# Designing a minibinder against a bacterial FlgO domain-containing protein

The target is a bacterial FlgO domain-containing protein: MTKQPLLSKKDCLCALAVLMLASGCSPEALNTAAYGIFPQEQTNFKEQNYAAADYLIQQARTFIGRGDLLIAKPLSDTNQPSMSSTISKMIPEQIGIRLSQLGYRMDLSGVATGPDINYLKPSITREEKPDFVLSGTYLRRRIEMDVSLRIVDIKAGRVVASYDYILPLNRETAELSKPQPKIVRMDNE

The starting design is an 88-residue minibinder with two helices: GLAEELSLLLLDYAEYREEMAAKKKQLEKMEQEIAERRRKGGGGDLDEALERQFAANNVYYASRKNAPRLFQREFLRIAREMLEAAAA

Folding the sequences together gives this model.
């Protein structure tokens, strides 16, 4: 499979091995080299949320018609329900993006919290009410985070899909799940 | 020998990287197929496509999560044995 030029694979790889040994003699130096050569993949956060969306819609597909409207809402932190975080909006936003890619109608205004224009669009919601809501909770543990998602039929008041998954608490997910400072109210300057 | 073990480990890692890139590309193609089937009104073909895509995503996640740790562990074993042999 590998195309090597005139240099033998053994010669090139032996040179790499000698270089690696010369660069580190302590256990910490060897660990640093191992992580540099075989880097741990960054969390596949988006890809895991796309998988969650796929699983949710497999359950809900018989209830959601072509013209039905789904709204995404921020997740609640189980331990601190009144706090916000970046991840509380990013998870349902990414799930909603995936559902849009799959051809479902999504209202993502509530999870893309931004300027006043998006906040003021509740009047559009009054004119076309959503039929389903995507929501859920998350819980930070010591080394992992539990995410619990559901799709609810608003008129029937019943859950038509649910899915739970676990995210590792690594550098990326720990940053995204930090409780945010007070919400900035740009219109109330 | 240890040098040959390290060489094989590095070649296996290169193959792993190629396999993961191919799986990612396959997932992107599945996404396009699903969107097209939804536009055509869905049905049983859409259900099968969603199940295939979900399964492929889970395999991809599992491989990405576990494989780098295995390569790191084997590298550290080989490197430690090389240092011990050099010290003898």
């Amino acid at each position: 499979m590998t195309k090597q030029p005139l240099l033998s694979k053994k010669d090139c790889l032996c040179a790499l091995a000698v270089l690696m040994l010369a660069s580190g003699c302590s256990p910490e130096a060897l660990n640093t080299a191992a992580y540099g050569i075989f880097p741990q993949e960054q969390t596949n956060f988006k890809e895991q949320n796309y998988a969650a969306a796929d699983y949710l819609i497999q359950q809900a597909r018989t209830f959601i018609g072509r013209g039905d409207l789904l709204i995404a809402k921020p997740l609640s932190d189980t331990n601190q329900p009144s706090m916000s975080s970046t991840i509380s909006k990013m998870i349902p936003e990414q799930i909603g993006i995936r559902l849009s890619q799959l051809g479902y109608r999504m209202d993502l205004s509530g999870v893309a919290t931004g300027p006043d224009i998006n906040y003021l669009k509740p009047s559009i919601t009054r004119e076309e009410k959503p039929d389903f809501v995507l929501s859920g909770t998350y819980l930070r543990r010591r080394i992992e985070m539990d995410v619990s998602l559901r799709i609810v039929d608003i008129k029937a008041g019943r859950v038509v899909a649910s899915y739970d998954y676990i995210l590792p608490l690594n550098r990326e997910t720990a940053e995204l799940s930090k409780p945010q400072p007070k919400i900035v109210r740009m219109d109330n300057e | 020998g240890l040098a040959e073990e390290l060489s094989l480990l590095l070649l296996d890692y290169a193959e792993y990287r190629e396999e993961m890139a191919a799986k990612k590309k396959q997932l992107e193609k599945m996404e396009q197929e699903i969107a097209e089937r939804r536009r055509k009104g869905g049905g049983g073909d859409l259900d099968e496509a969603l199940e295939r895509q979900f399964a492929a995503n889970n395999v991809y996640y599992a491989s990405r999560k576990n494989a780098p740790r295995l390569f790191q562990r084997e590298f550290l074993r080989i490197a430690r044995e090389m240092l011990e042999a050099a010290a003898a």

The site on the target is chemically mixed. A largely hydrophobic stretch runs from Leu30 to Phe38, followed by a polar region containing Gln40, Glu41 and Glu47. Further along, Arg61, Arg66 and Arg98 supply positive charge, and Leu102 more nonpolar surface. Every structure and binding effect here is predicted by computation rather than measured.

1. Is the binder improved by F54N, Y60H and Q72F? It appears not; predicted binding worsens. These changes redistribute aromatic and polar side chains along the second helix, but neither the start nor the mutant can be placed reliably on the target, so contacts offer no explanation. The start remains our working design.

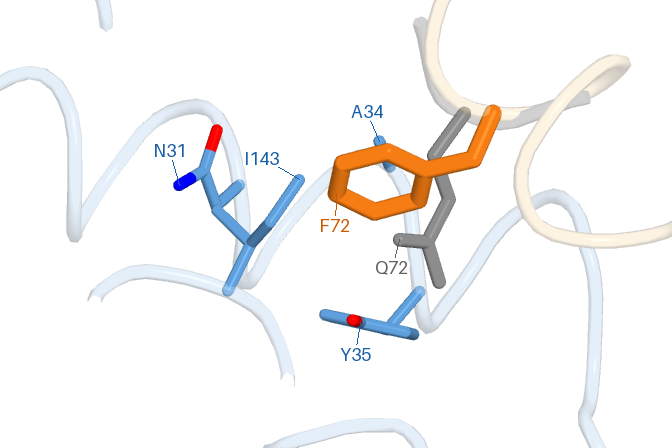
Q72F near target Asn31, Ala34 and Tyr35, with the old binder laid onto the new pose, the old side chain gray, the new one orange and target residues blue. The close-ups each come from a single predicted structure, whose polar contacts are dashed; the text counts only contacts that most of the models share.

2. Is binding preserved in the mutant carrying F71W and F75N? No, it is predicted to fall. One ring on the second helix grows, while another gives way to a small amide. Losing hydrophobic surface could be costly, but with the pose still uncertain, that is a guess. We keep neither change.

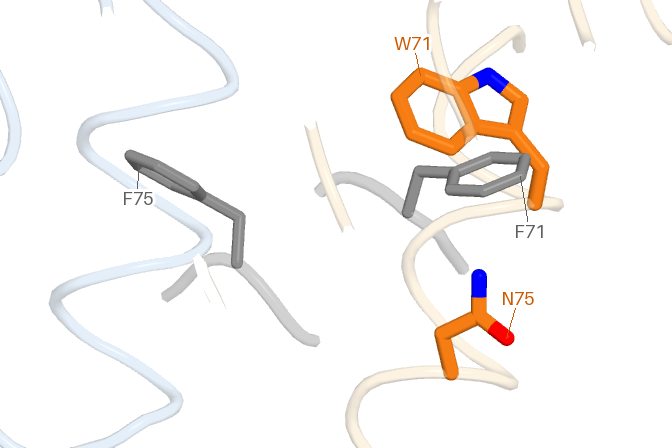
F75N and F71W, with the old binder superimposed on the new pose and no target residue near enough to draw.

3. Does the mutant with L10Y, F71W and Q72M retain less affinity than the working design? Yes, it is predicted to retain less. Both helices gain bulk, and binder position 72 loses its amide. Again there is no trustworthy pose to tell us which matters, and we stay with the start.

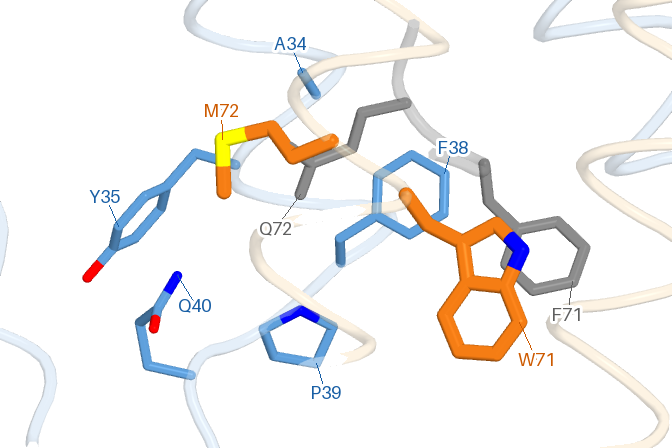
Q72M and F71W beside target Ala34, Tyr35, Phe38, Pro39 and Gln40.

4. Do L6R and L9F improve the binder? Apparently not; computed binding weakens. Leucines in the first helix become a charged residue and an aromatic one. The binder still finds no dependable placement, so the cause stays open and both changes are dropped.

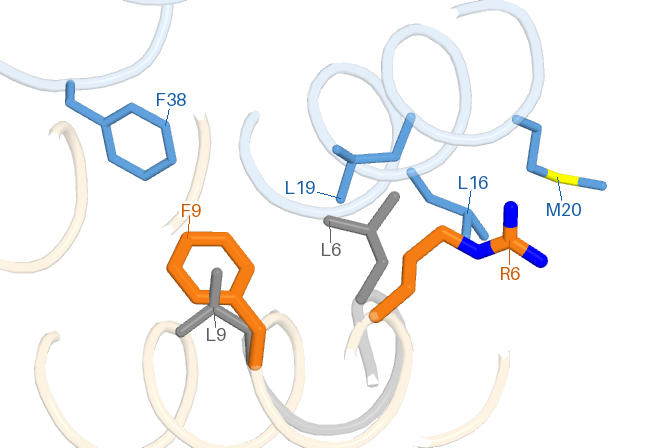
L6R and L9F near target Leu16, Leu19, Met20 and Phe38, with the old binder overlaid on the new pose.

5. Is binding preserved with E51T and Q53Y? Preserved and greatly improved, by prediction. The binder now has a credible pose, in which its second helix hydrogen-bonds through Thr51 to target Arg61 and through Tyr53 to target Arg98. The tyrosine also lies against that arginine.

Tyrosine suits such a partner, offering a hydroxyl for bonding and a broad ring for packing. Notice too that position 51 engages an arginine after giving up its negative charge. We cannot divide the credit, and both changes enter the working design.

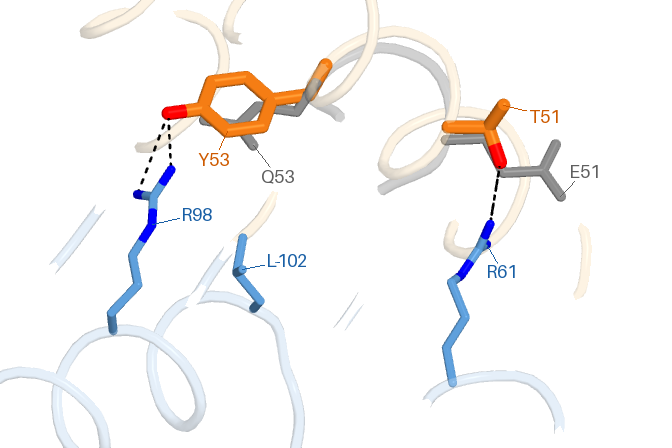
Q53Y and E51T with target Arg61, Arg98 and Leu102, the old binder superimposed on the new pose.

6. Does the mutant with R38M and L50I hold less affinity? Yes, its modelled affinity is lower. In the first helix, Arg38 rests against target Gly103, whereas methionine meets target Leu102 and Tyr104. In the second, position 50 leaves target Leu102 for Asp54 and Gln58.

The pose shifts, and despite new hydrogen bonds elsewhere, binder Thr51 and Tyr53 lose theirs to the target's arginines. That loss plausibly outweighs the gains, and the working design stands.

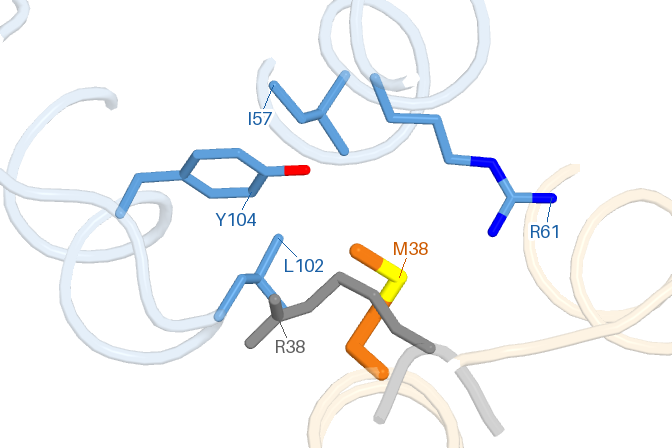
R38M among target Ile57, Arg61, Leu102 and Tyr104, with the old binder laid onto the new pose.

7. Is the binder improved by R64A and L76R? It seems not; predicted binding declines. On the second helix, Arg64 forms salt bridges with target Glu41 and Glu47 and a hydrogen bond to the backbone of target Gln42. Alanine merely grazes that Glu41.

Binder Arg76 gains a hydrogen bond to target Asn31 but gives up leucine's nonpolar contact with target Leu30 and Ala34, and the pose moves. Either change could be responsible, and neither is kept.

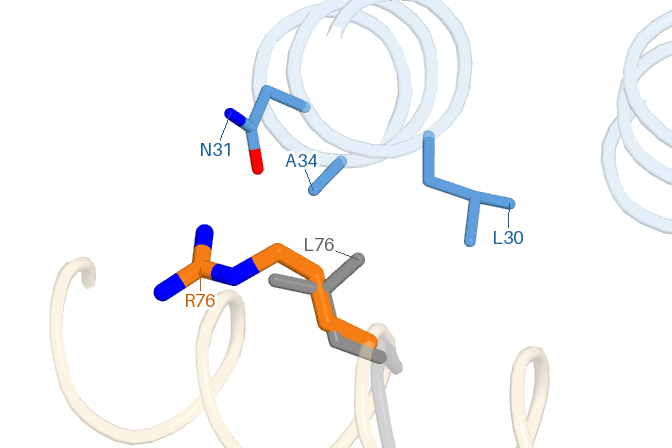
L76R beside target Leu30, Asn31 and Ala34.

8. Does binding survive A79M and L83Q? It does, and is predicted to improve. Near the end of the second helix, Ala79 hardly reaches target Leu30, while methionine settles against target Ala17, Leu21 and Leu30. Binder position 83 trades target Leu30 for Leu21, and its new amide hydrogen-bonds to the backbone of target Cys25. Longer reach and an added polar anchor may both help, and we carry both forward.

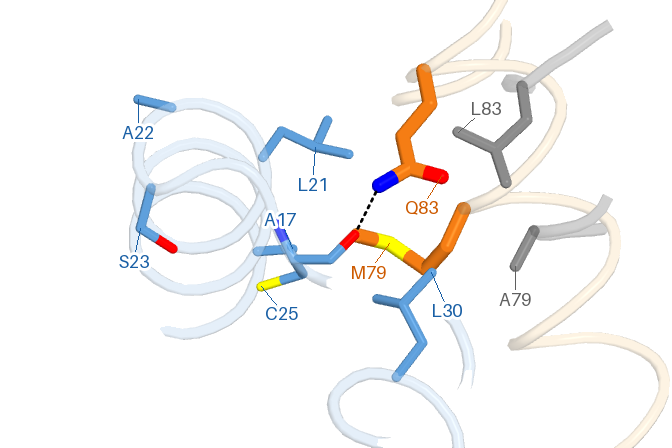
L83Q and A79M with target residues including Ala17, Leu21, Cys25 and Leu30.

9. Do A3G, L6V and A35K leave the binder with less affinity? No, expected affinity is about the same. Along the first helix, position 3 has no lasting partner, position 6 swaps one faint touch for another, and position 35 moves from target Leu102 to Gln101.

Elsewhere, binder Arg17 gains a salt bridge to target Glu41, while binder Asp47 loses its backbone hydrogen bond to target Arg61. These may cancel, and the working design is unchanged.

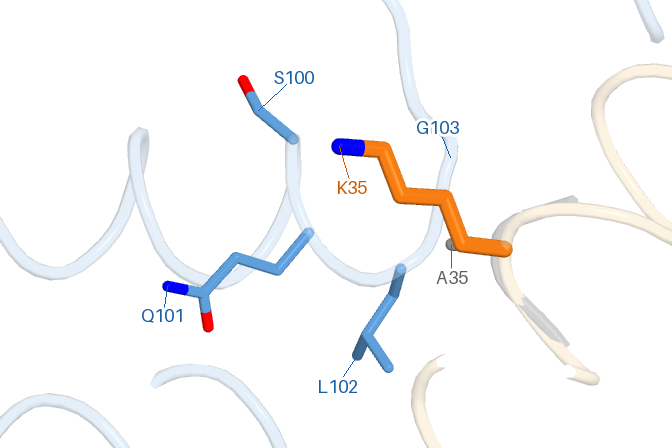
A35K beside target Ser100, Gln101, Leu102 and Gly103.

10. Is the binder improved by R39F and M79Q? It appears not; predicted binding hardly moves. Arg39, in the first helix, only brushes target Ser100, and phenylalanine finds no steady partner. Binder Gln79 loses target Ala17 but still meets Leu21 and Leu30, suggesting that length matters here more than strict hydrophobicity. We retain Arg39 and Met79.

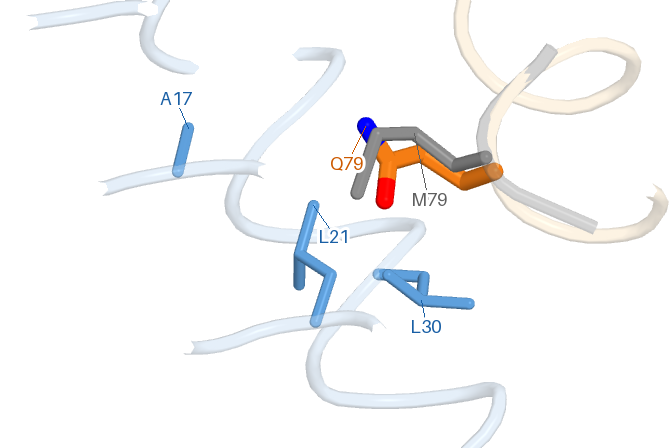
M79Q with target Ala17, Leu21 and Leu30.

11. Is binding preserved in the mutant with R38V, G43D and L76I? Yes, and computed binding improves. Binder Val38 stays against target Gly103, giving up arginine's contact with target Tyr104 and its hydrogen bond to the backbone of target Gly65. Asp43, in the binder's connecting loop, just reaches target Arg66. Binder Ile76 keeps target Asn31 and Ala34 but releases Leu30.

The benefit may be indirect: binder Leu46 now leans on target Arg66, binder Asp47 forms a salt bridge with it, and binder Leu50 meets target Leu102. All three changes join the working design, with none singled out.

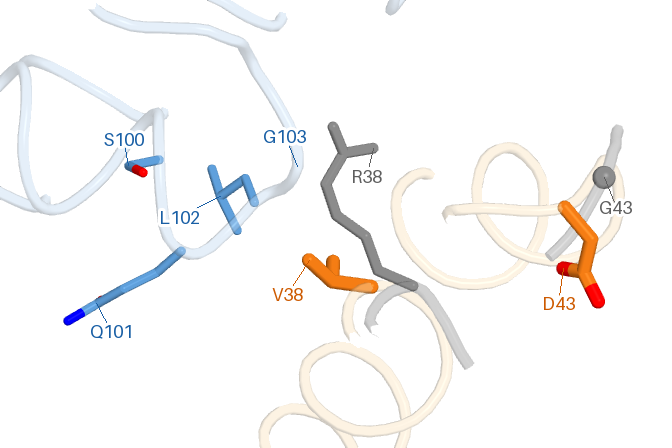
R38V and G43D with target Ser100 through Gly103, the old binder overlaid on the new pose.

12. Does the mutant with S7A and R37L retain less affinity? No, it is predicted to retain about the same. Neither first-helix position holds the target consistently, before or after, which probably explains why removing their polar groups matters little. We adopt neither.

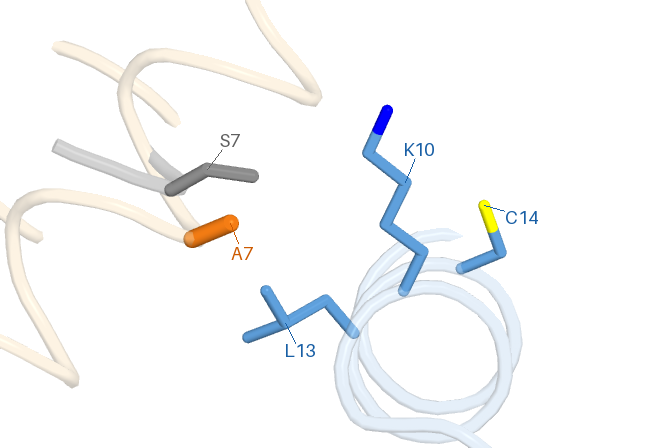
S7A with target Lys10, Leu13 and Cys14.

13. Do R17K and E81A improve the binder? Apparently not; modelled binding stays level. The first helix keeps a positive charge and the second loses a negative one, both at positions without stable target contact. Binder Leu46 slips off target Arg66 at no evident cost. The working design stays as it is.

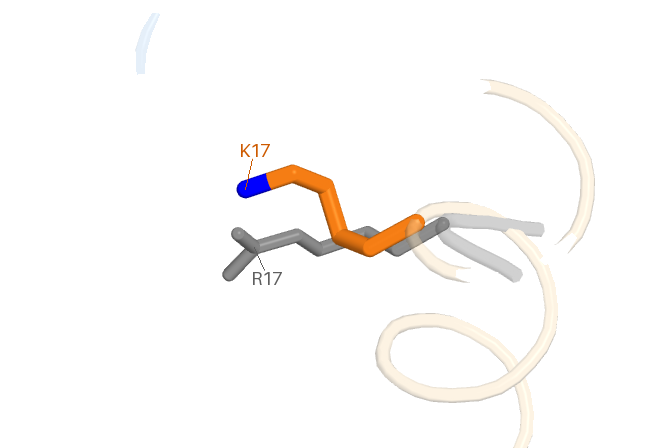
R17K, with no target residue close enough to draw.

14. Is binding preserved with P68E and I76L? No, predicted binding drops sharply. In the second helix, Pro68 sits against target Gln40, whereas glutamate only skims target Phe38 and Pro39. Binder Leu76 keeps target Ala34 and exchanges Asn31 for Leu30.

Binder Arg64 loses its packing and salt bridge with target Glu41, and binder Leu9 leaves target Phe38. New links from binder Lys65 to target Glu41 and binder Gln72 to target Gln40 apparently cannot compensate. Since earlier working designs carry Leu76, suspicion falls on P68E, perhaps because it brings an acid toward an acidic loop, but no mutant isolates it. We discard both.

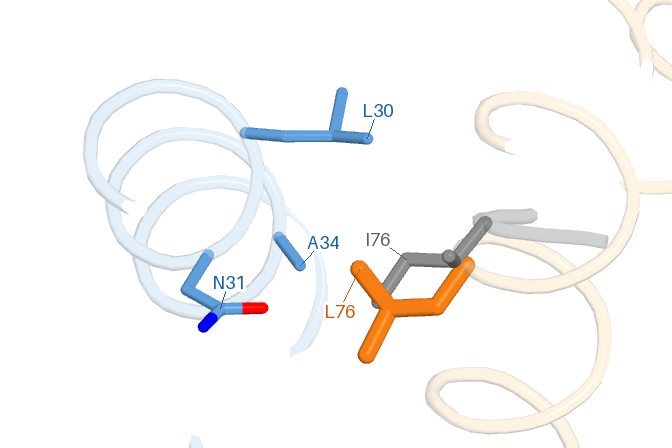
I76L beside target Leu30, Asn31 and Ala34.

15. Do L11A, R80Q and A88Q lower affinity? No, predicted affinity is essentially unchanged. The first helix loses a glancing contact from Leu11 to target Leu6. On the second, Gln80 meets target Leu30 more fully than arginine does, while the binder's last residue stays unengaged. These look like minor exchanges at the rim, and none is kept.

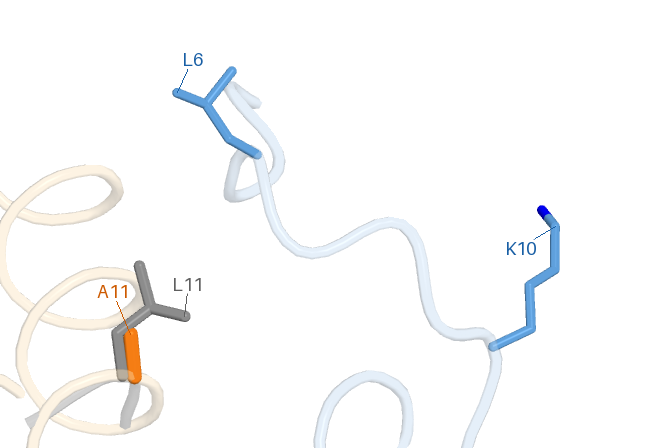
L11A with target Leu6 and Lys10.

The best design overall carries R38V, G43D, E51T, Q53Y, L76I, A79M and L83Q, and is predicted to bind far better than the start, with a confidently modelled interface: GLAEELSLLLLDYAEYREEMAAKKKQLEKMEQEIAERVRKGGDGDLDEALTRYFAANNVYYASRKNAPRLFQREFIRIMREMQEAAAA

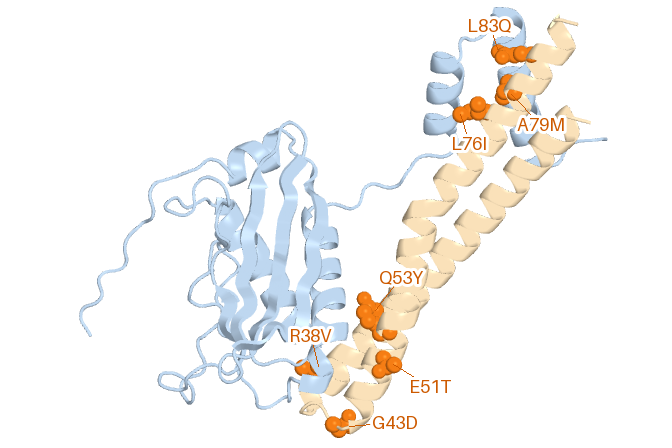
The final complex, with the target pale blue, the binder pale orange and side chains that differ from the start as orange spheres.

What, then, does this target want? At its basic patch, the predictions favor hydrogen-bonding and acidic partners: binder Thr51 for target Arg61, binder Tyr53 and Glu31 for target Arg98, and binder Asp47 for target Arg61 and Arg66. Nearby, the binder's nonpolar Leu50 and Phe54 cover target Leu102. At the acidic region, they favor binder Arg64 bridging target Glu41 and Glu47, with binder Pro68 against target Gln40.

Along the hydrophobic stretch, they favor aromatic and aliphatic side chains, with binder Leu9, Leu10, Tyr13, Phe71 and Phe75 around target Phe38 and binder Ile76 on target Ala34. A long side chain at binder position 79 reaches target Leu30, and an amide at 83 bonds to the target's backbone.

Although the changes come in groups, the predictions caution against an acid at binder position 68, shortening Arg64, charging position 76, or any repacking that pulls Thr51 and Tyr53 from their arginine partners.